Q: The target is elongation factor Tu from Luteimonas, possibly just one domain of it: MRADIRACVHLRAQSEGGRRSAVFNHYRPNVRFLGTDGEAVATALCALRFDAEGPVEPGSTVAAHLKCEAPVALEDGSAFVLVEGGRDVGGGVVVLPPA

The starting design is a 94-residue minibinder: NKPSKREIRRAGRELIKAFEKLGKKKSLSSFRRLARREEKKLKRKFSSRRLRREARSDLAFFVVLAKSFRLSPRRAARRAIAYAKHEAKRLLRQ

A model of the two together, with the target as the first chain:
């Protein structure tokens, strides 16, 4: 179980159904973590802190830390979807340190 | 025009092959340039603008994985493949 998770995050472009506006550090979407078959295995509200010097625009890819409000059992490379009001606004993969 | 499901599946396989090739590189000294070369090859194979945008996005994701997380080419490729597979499934659902 991990509370502070490193991940590579992509925000979906507005033209592809993503947000209209940029996000800032402490952006708190629901994060739907996926199993190897693509099915949701957990969903948690997570605060994102981006490795970026300013707002993160839709369509961009950036490294981030996720701090989830509930414990999530994760494996390295687990994929996830960012959800706002039931809408997919992005996604990414988890990057755990080497064992 | 919207790509067919067959075209989406083929694009996914071609992306995975590209990431497998990039993962076999010994050095990252020309990493960004090598990824752009693979992007250009894939864009010539895809007739769909949507699939060409997907290739650009997935290769950018790979570059961030390698550079921002300081992963070996093999480790970055493995995670990029995982991402590309999930993105392909999303396209198939649309």
């Amino acid at each position: 179980m991990r509370a502070d998770i490193r991940a590579c995050v992509h925000l979906r472009a507005q033209s592809e159904g993503g947000r209209r506006s940029a996000v800032f550090n402490h952006y708190r979407p629901n994060v739907r973590f996926l199993g190897t078959d693509g099915e949701a295995v957990a969903t948690a509200l997570c605060a994102l802190r981006f490795d970026a010097e300013g707002p993160v625009e839709p369509g961009s890819t950036v490294a981030a830390h996720l701090k989830c409000e509930a414990p999530v059992a994760l494996e390295d490379g687990s994929a996830f979807v960012l959800v706002e009001g039931g809408r997919d606004v992005g996604g990414g993969v988890v990057v755990l340190p080497p064992a | 025009n919207k790509p067919s499901k067959r075209e989406i599946r083929r694009a996914g396989r071609e992306l995975i092959k590209a990431f497998e090739k990039l993962g076999k590189k010994k050095s990252l000294s020309s990493f960004r340039r090598l990824a752009r070369r693979e992007e250009k090859k894939l864009k010539r194979k895809f007739s769909s603008r949507r699939l060409r945008r997907e290739a650009r996005s997935d290769l950018a994701f790979f570059v961030v994985l390698a550079k921002s997380f300081r992963l070996s080419p093999r480790r970055a490729a493995r995670r990029a493949i995982a991402y590309a597979k999930h993105e392909a499934k999303r396209l198939l659902r649309q």

Where do they meet?

A: The binder's third and fourth helices lie across target strands carrying Cys8, His10, Ala63 and Val93, bordered by loops carrying Arg12, Glu16, Asp76 and Val95. All structures and effects on binding here are computed, not measured. Each candidate is compared with the reference, the best design so far.

Q: Do the binder mutations S57I, F69L and K89R together weaken binding?

A: Yes, they are predicted to. In helix 3, Ile57 packs against target His10, while Leu69 gains a backbone hydrogen bond to target Arg6 but loses Ala7 and Val95. In helix 4, Arg89 moves a hydrogen bond from the backbone of target Asp37 to Thr36. No single mutation can be blamed, and the starting design remains the reference.

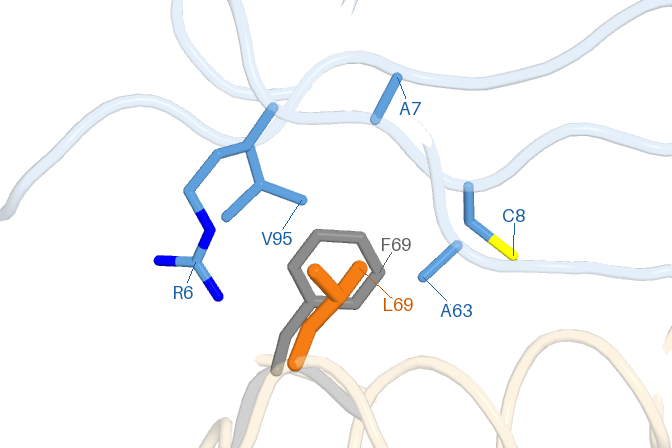
F69L beside target Arg6, Ala7 and Val95, with the old side chain gray, the new one orange and target residues blue. Throughout, dashed lines are the polar contacts of just the one model drawn; the text goes by what most predictions agree on, which may be fewer bonds.

Q: How would you describe the impact of S57I alone?

A: Negative, most likely. Ser57 only grazes target His10, whereas isoleucine packs against it. The added contact does not explain the predicted loss.

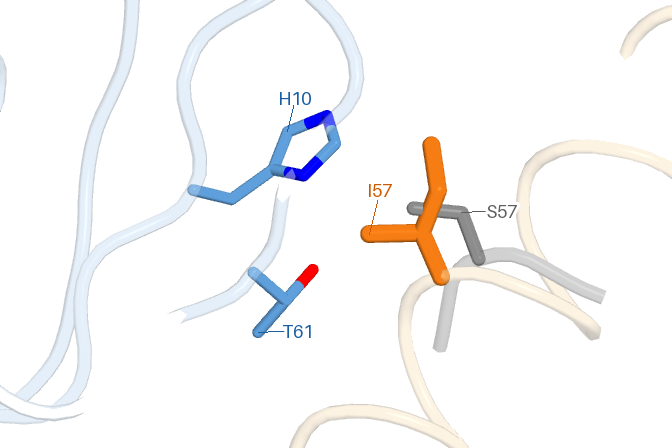
S57I beside target His10 and Thr61.

Q: Does combining R79Y, Y83F and K89R tend to improve or spoil binding?

A: It tends to improve it, in the prediction. Tyr79 trades a salt bridge with target Asp76 for a hydrogen bond, keeps Val95, and also packs on Asp76, Gly77 and Val93. Phe83 keeps target Gly92 and Val93 and adds His10. Arg89 bonds to the backbone of target Thr36 instead of Asp37 and touches Gly38. Broader aromatic packing may be the benefit, though no mutation is isolated. All three enter the reference.

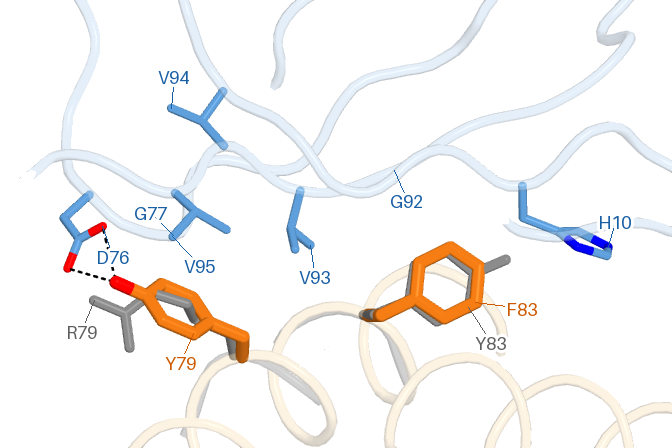
R79Y and Y83F among target His10, Asp76, Gly77, Val93 and Val95.

Q: Does F83M strengthen binding?

A: No, predicted binding gets much weaker. Methionine keeps target Gly92 and Val93 and adds Gly91, but loses His10, and binder His86 leaves target Ala79. A flat, rigid ring probably covers this strand surface better than a flexible chain.

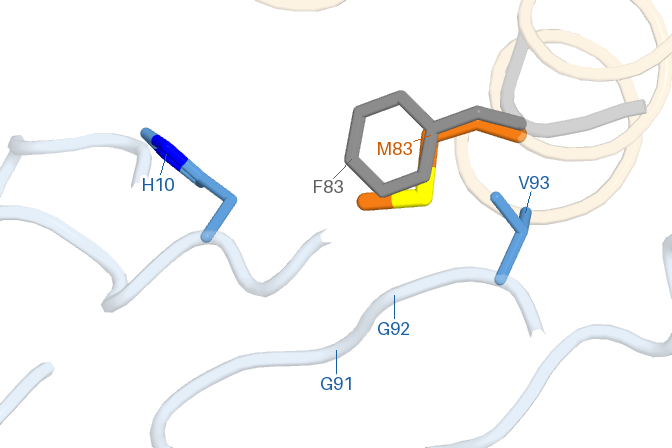
F83M beside target His10, Gly91, Gly92 and Val93.

Q: Does R90E weaken binding?

A: Yes, it is expected to. Binder Arg90 packs against target Arg12 despite their like charges. Glutamate instead lies near target Asp88, and binder Glu87 loses its salt bridge to Arg12. Repulsion from Asp88 is a plausible cause.

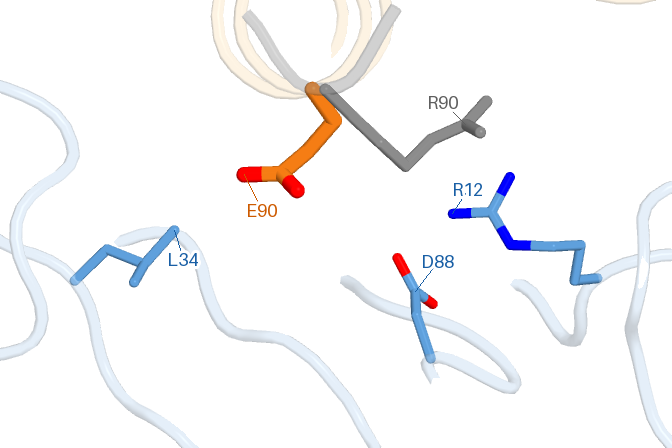
R90E near target Arg12 and Asp88.

Q: What is the impact of F69L, H86L and L91R together?

A: Most likely negative. Leu69 again loses target Ala7 and Val95. Leu86 touches target Leu34 and Ala79 just as histidine does, and position 91 has no lasting contact either way. The reduced packing at 69 is a suspect, but the mutations cannot be separated here.

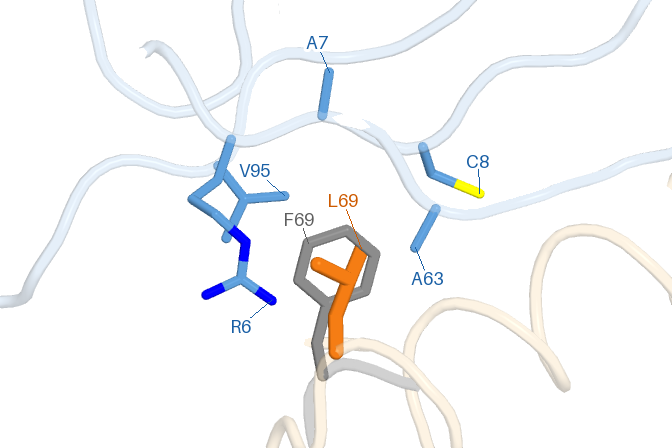
F69L beside target Arg6, Ala7, Cys8, Ala63 and Val95.

Q: Does V64I improve or spoil binding?

A: It spoils predicted binding badly. Both side chains, in helix 3, pack on target Cys8, Thr61 and Val62, so the contacts do not explain the drop. There may be no room for the extra carbon.

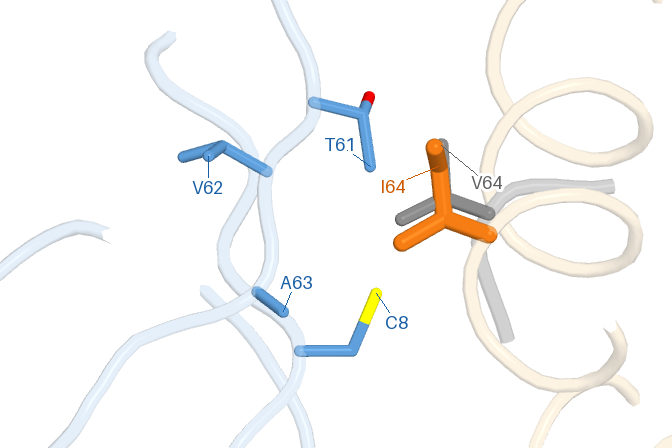
V64I against target Cys8, Thr61 and Val62.

Q: Do L65V, S68M and F83Y together strengthen binding?

A: No, modelled binding gets far weaker. Val65 keeps target Cys8 and adds Val93. Met68 packs on target Cys8, Val62 and Ala63, where serine makes little contact, and binder Val64 loses Cys8. Tyr83 leaves target His10, Gly92 and Val93 for Ala79. The binder appears to shift, perhaps pushed by the bulky methionine, though any of the three could contribute.

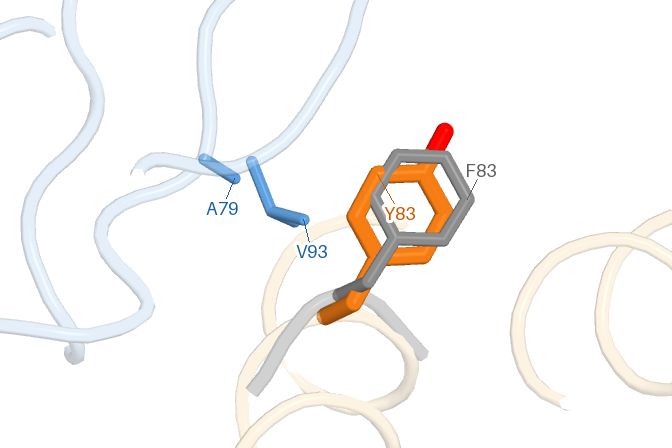
F83Y near target Ala79 and Val93, with the old binder laid onto the new pose.

Q: Does A82S weaken binding?

A: No, predicted binding looks unaffected. Ala82, in helix 4, only brushes target Gly77 and Val93, while serine hydrogen-bonds to the Gly77 backbone. That bond may merely repay the cost of taking the hydroxyl out of water. The reference keeps alanine.

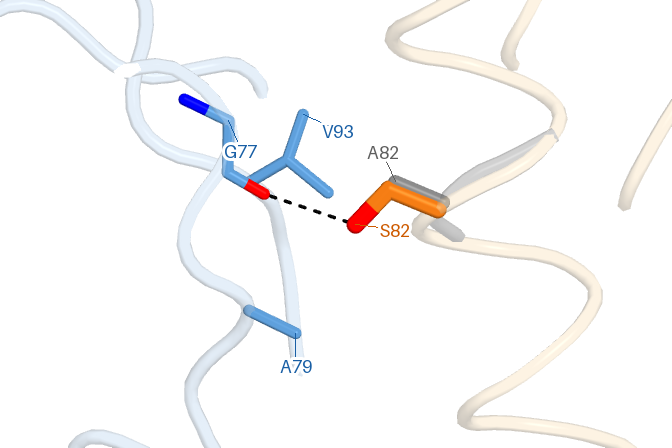
A82S beside target Gly77 and Val93.

Q: How would you describe the impact of F69Y?

A: Negative, according to the prediction. Tyrosine adds hydrogen bonds to the backbone of target Ala7 and Ala64 but loses Cys8, and binder Phe61 loses target His10. Accommodating the hydroxyl seems to disturb packing that matters more.

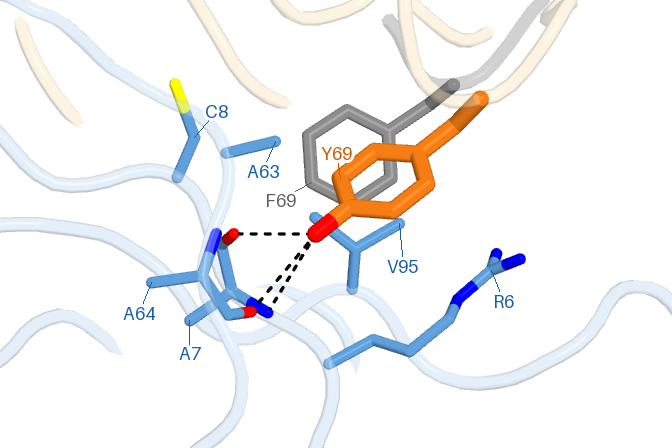
F69Y among target Ala7, Cys8, Ala63 and Ala64.

Q: Does R50F tend to improve or spoil binding?

A: It seems to do neither in the prediction. Arg50, in helix 3, forms a salt bridge with target Glu16, while phenylalanine finds no stable partner. That bridge probably contributes little, and the reference is unchanged.

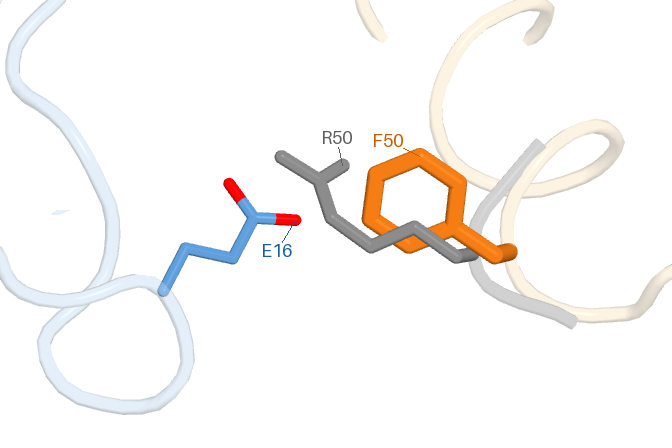
R50F near target Glu16.

Q: Does F69V strengthen binding?

A: No, predicted binding gets far weaker. Phenylalanine spans target Arg6, Ala7, Cys8, Ala63 and Val95. With valine, the binder cannot be placed reliably, so its contacts are unknown. The short side chain presumably cannot fill that space.

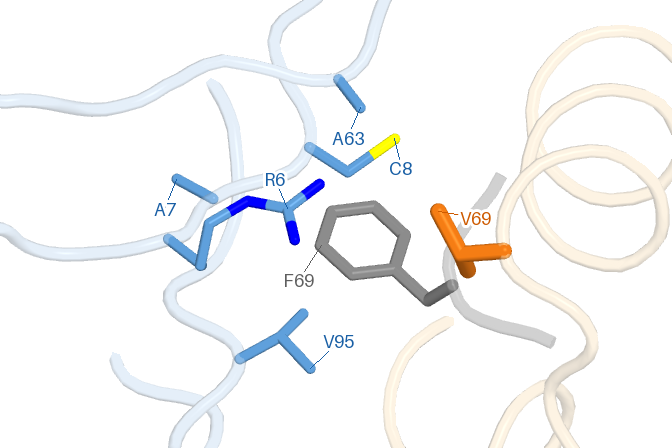
F69V laid onto the earlier design's pose, beside target Arg6, Cys8, Ala63 and Val95.

Q: Do R50G, V64D and R89N together weaken binding?

A: Yes, sharply, as modelled. Binder positions 50 and 53 both lose salt bridges to target Glu16. Asp64 keeps only target Thr61, losing Cys8 and Val62, and Asn89 loses the bond to target Thr36. A charge at the closely packed position 64 is a likely culprit, though it is not isolated.

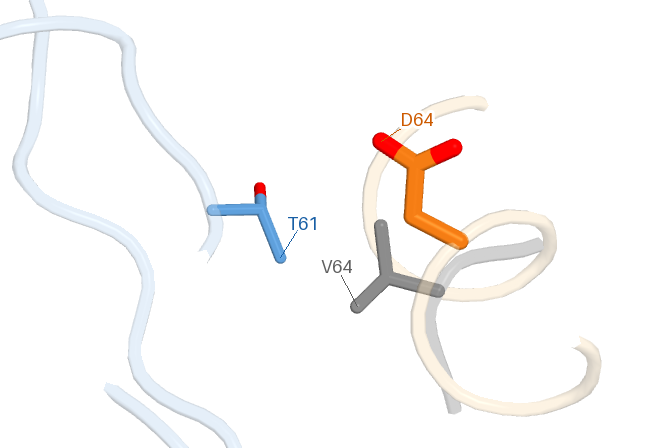
V64D beside target Thr61, with the old binder laid onto the new pose.

Q: What is the impact of S57D, F69H and E87L together?

A: Strongly negative, most likely. Asp57 packs on target His10. His69 makes hydrogen bonds to target Arg6 and Ala7 but loses Cys8 and Ala63, and Leu87 gives up the salt bridge to target Arg12. A polar ring may suit position 69 poorly, but the blame could be shared.

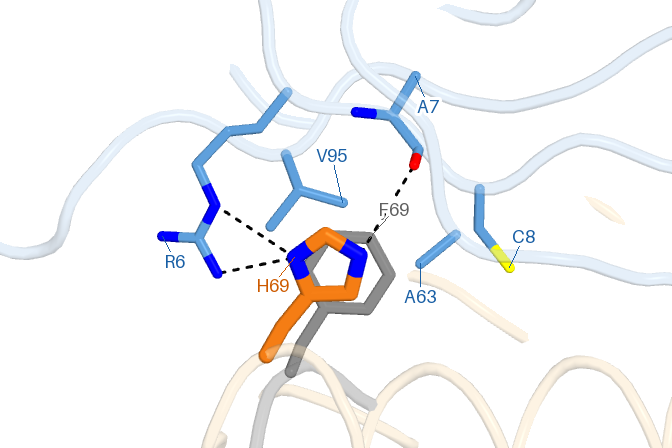
F69H among target Arg6, Ala7, Cys8 and Ala63.

Q: Does H86L alone improve or spoil binding?

A: It is predicted to improve it. Leucine keeps target Ala79 and exchanges Leu34 for Gly91, while binder Ala82 settles against target Val93. A nonpolar side chain probably suits this patch better than histidine. H86L joins the reference, and its earlier failure alongside F69L and L91R now points toward those companions.

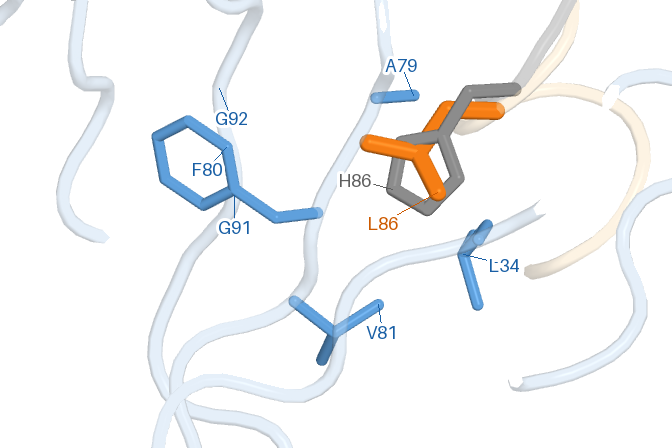
H86L among target Leu34, Ala79 and Gly91.

Q: Does R90K strengthen binding?

A: No, predicted binding stays about the same. Lysine remains near target Arg12 and gains a salt bridge to Asp88 and a hydrogen bond to the Gly90 backbone, but binder Glu87 loses its bridge to Arg12. These changes may cancel, and arginine stays.

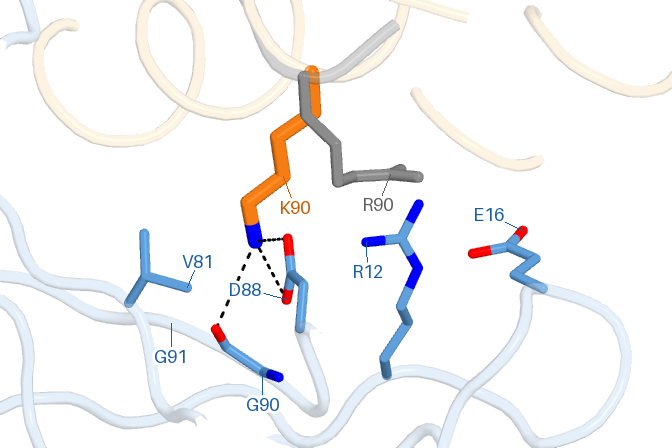
R90K near target Arg12, Asp88 and Gly90.

Q: Do S57E, R78K and R90Q together weaken binding?

A: No, binding looks unaffected in the prediction. Glu57 packs on target His10, Lys78 preserves arginine's salt bridge to target Asp76, and Gln90 leaves target Arg12 to hydrogen-bond with Asp88. Position 90 may not need a positive charge, although opposing effects could be hidden. None is carried forward.

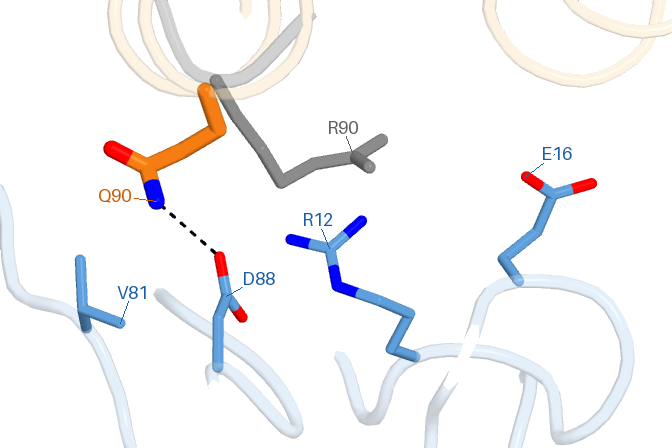
R90Q near target Arg12 and Asp88.

Q: Which design is best overall?

A: The one carrying R79Y, Y83F, H86L and K89R, predicted to bind far better than the start, with a confidently modelled interface: NKPSKREIRRAGRELIKAFEKLGKKKSLSSFRRLARREEKKLKRKFSSRRLRREARSDLAFFVVLAKSFRLSPRRAARYAIAFAKLEARRLLRQ

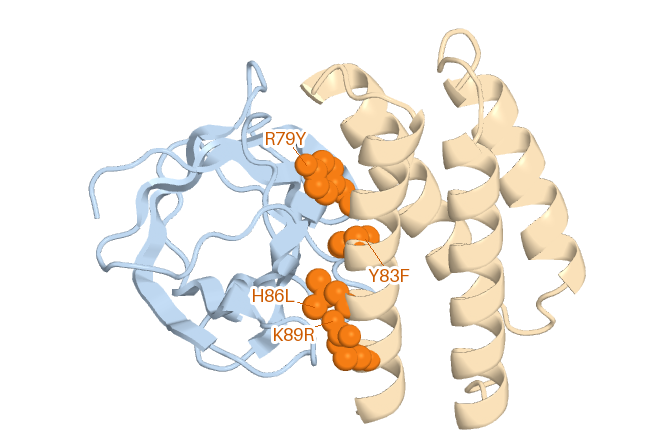
The final complex, with the target pale blue, the binder pale orange and the side chains that differ from the start as orange spheres.

Q: What does this target want from a binder?

A: The predictions favor closely fitted nonpolar side chains across its strands. On binder helix 3, Phe61, Val64, Leu65 and Phe69 surround target Cys8. Position 64 favors valine over even the slightly larger isoleucine, and 69 favors phenylalanine over valine or tyrosine. Positions 61 and 65 are never varied alone, so their preferences remain open.

On binder helix 4, the predictions favor Phe83 against target His10, Gly92 and Val93, and Leu86 against target Ala79 and Gly91. Tyr79, beside target Asp76, and Arg89 belong to the best design, but their separate contributions are unknown.

Binder positions 50, 82 and 90 look more tolerant, although glutamate at 90, near target Asp88, is disfavored. The predictions also argue against isoleucine at 57, methionine at 83, and giving up central packing for extra hydrogen bonds.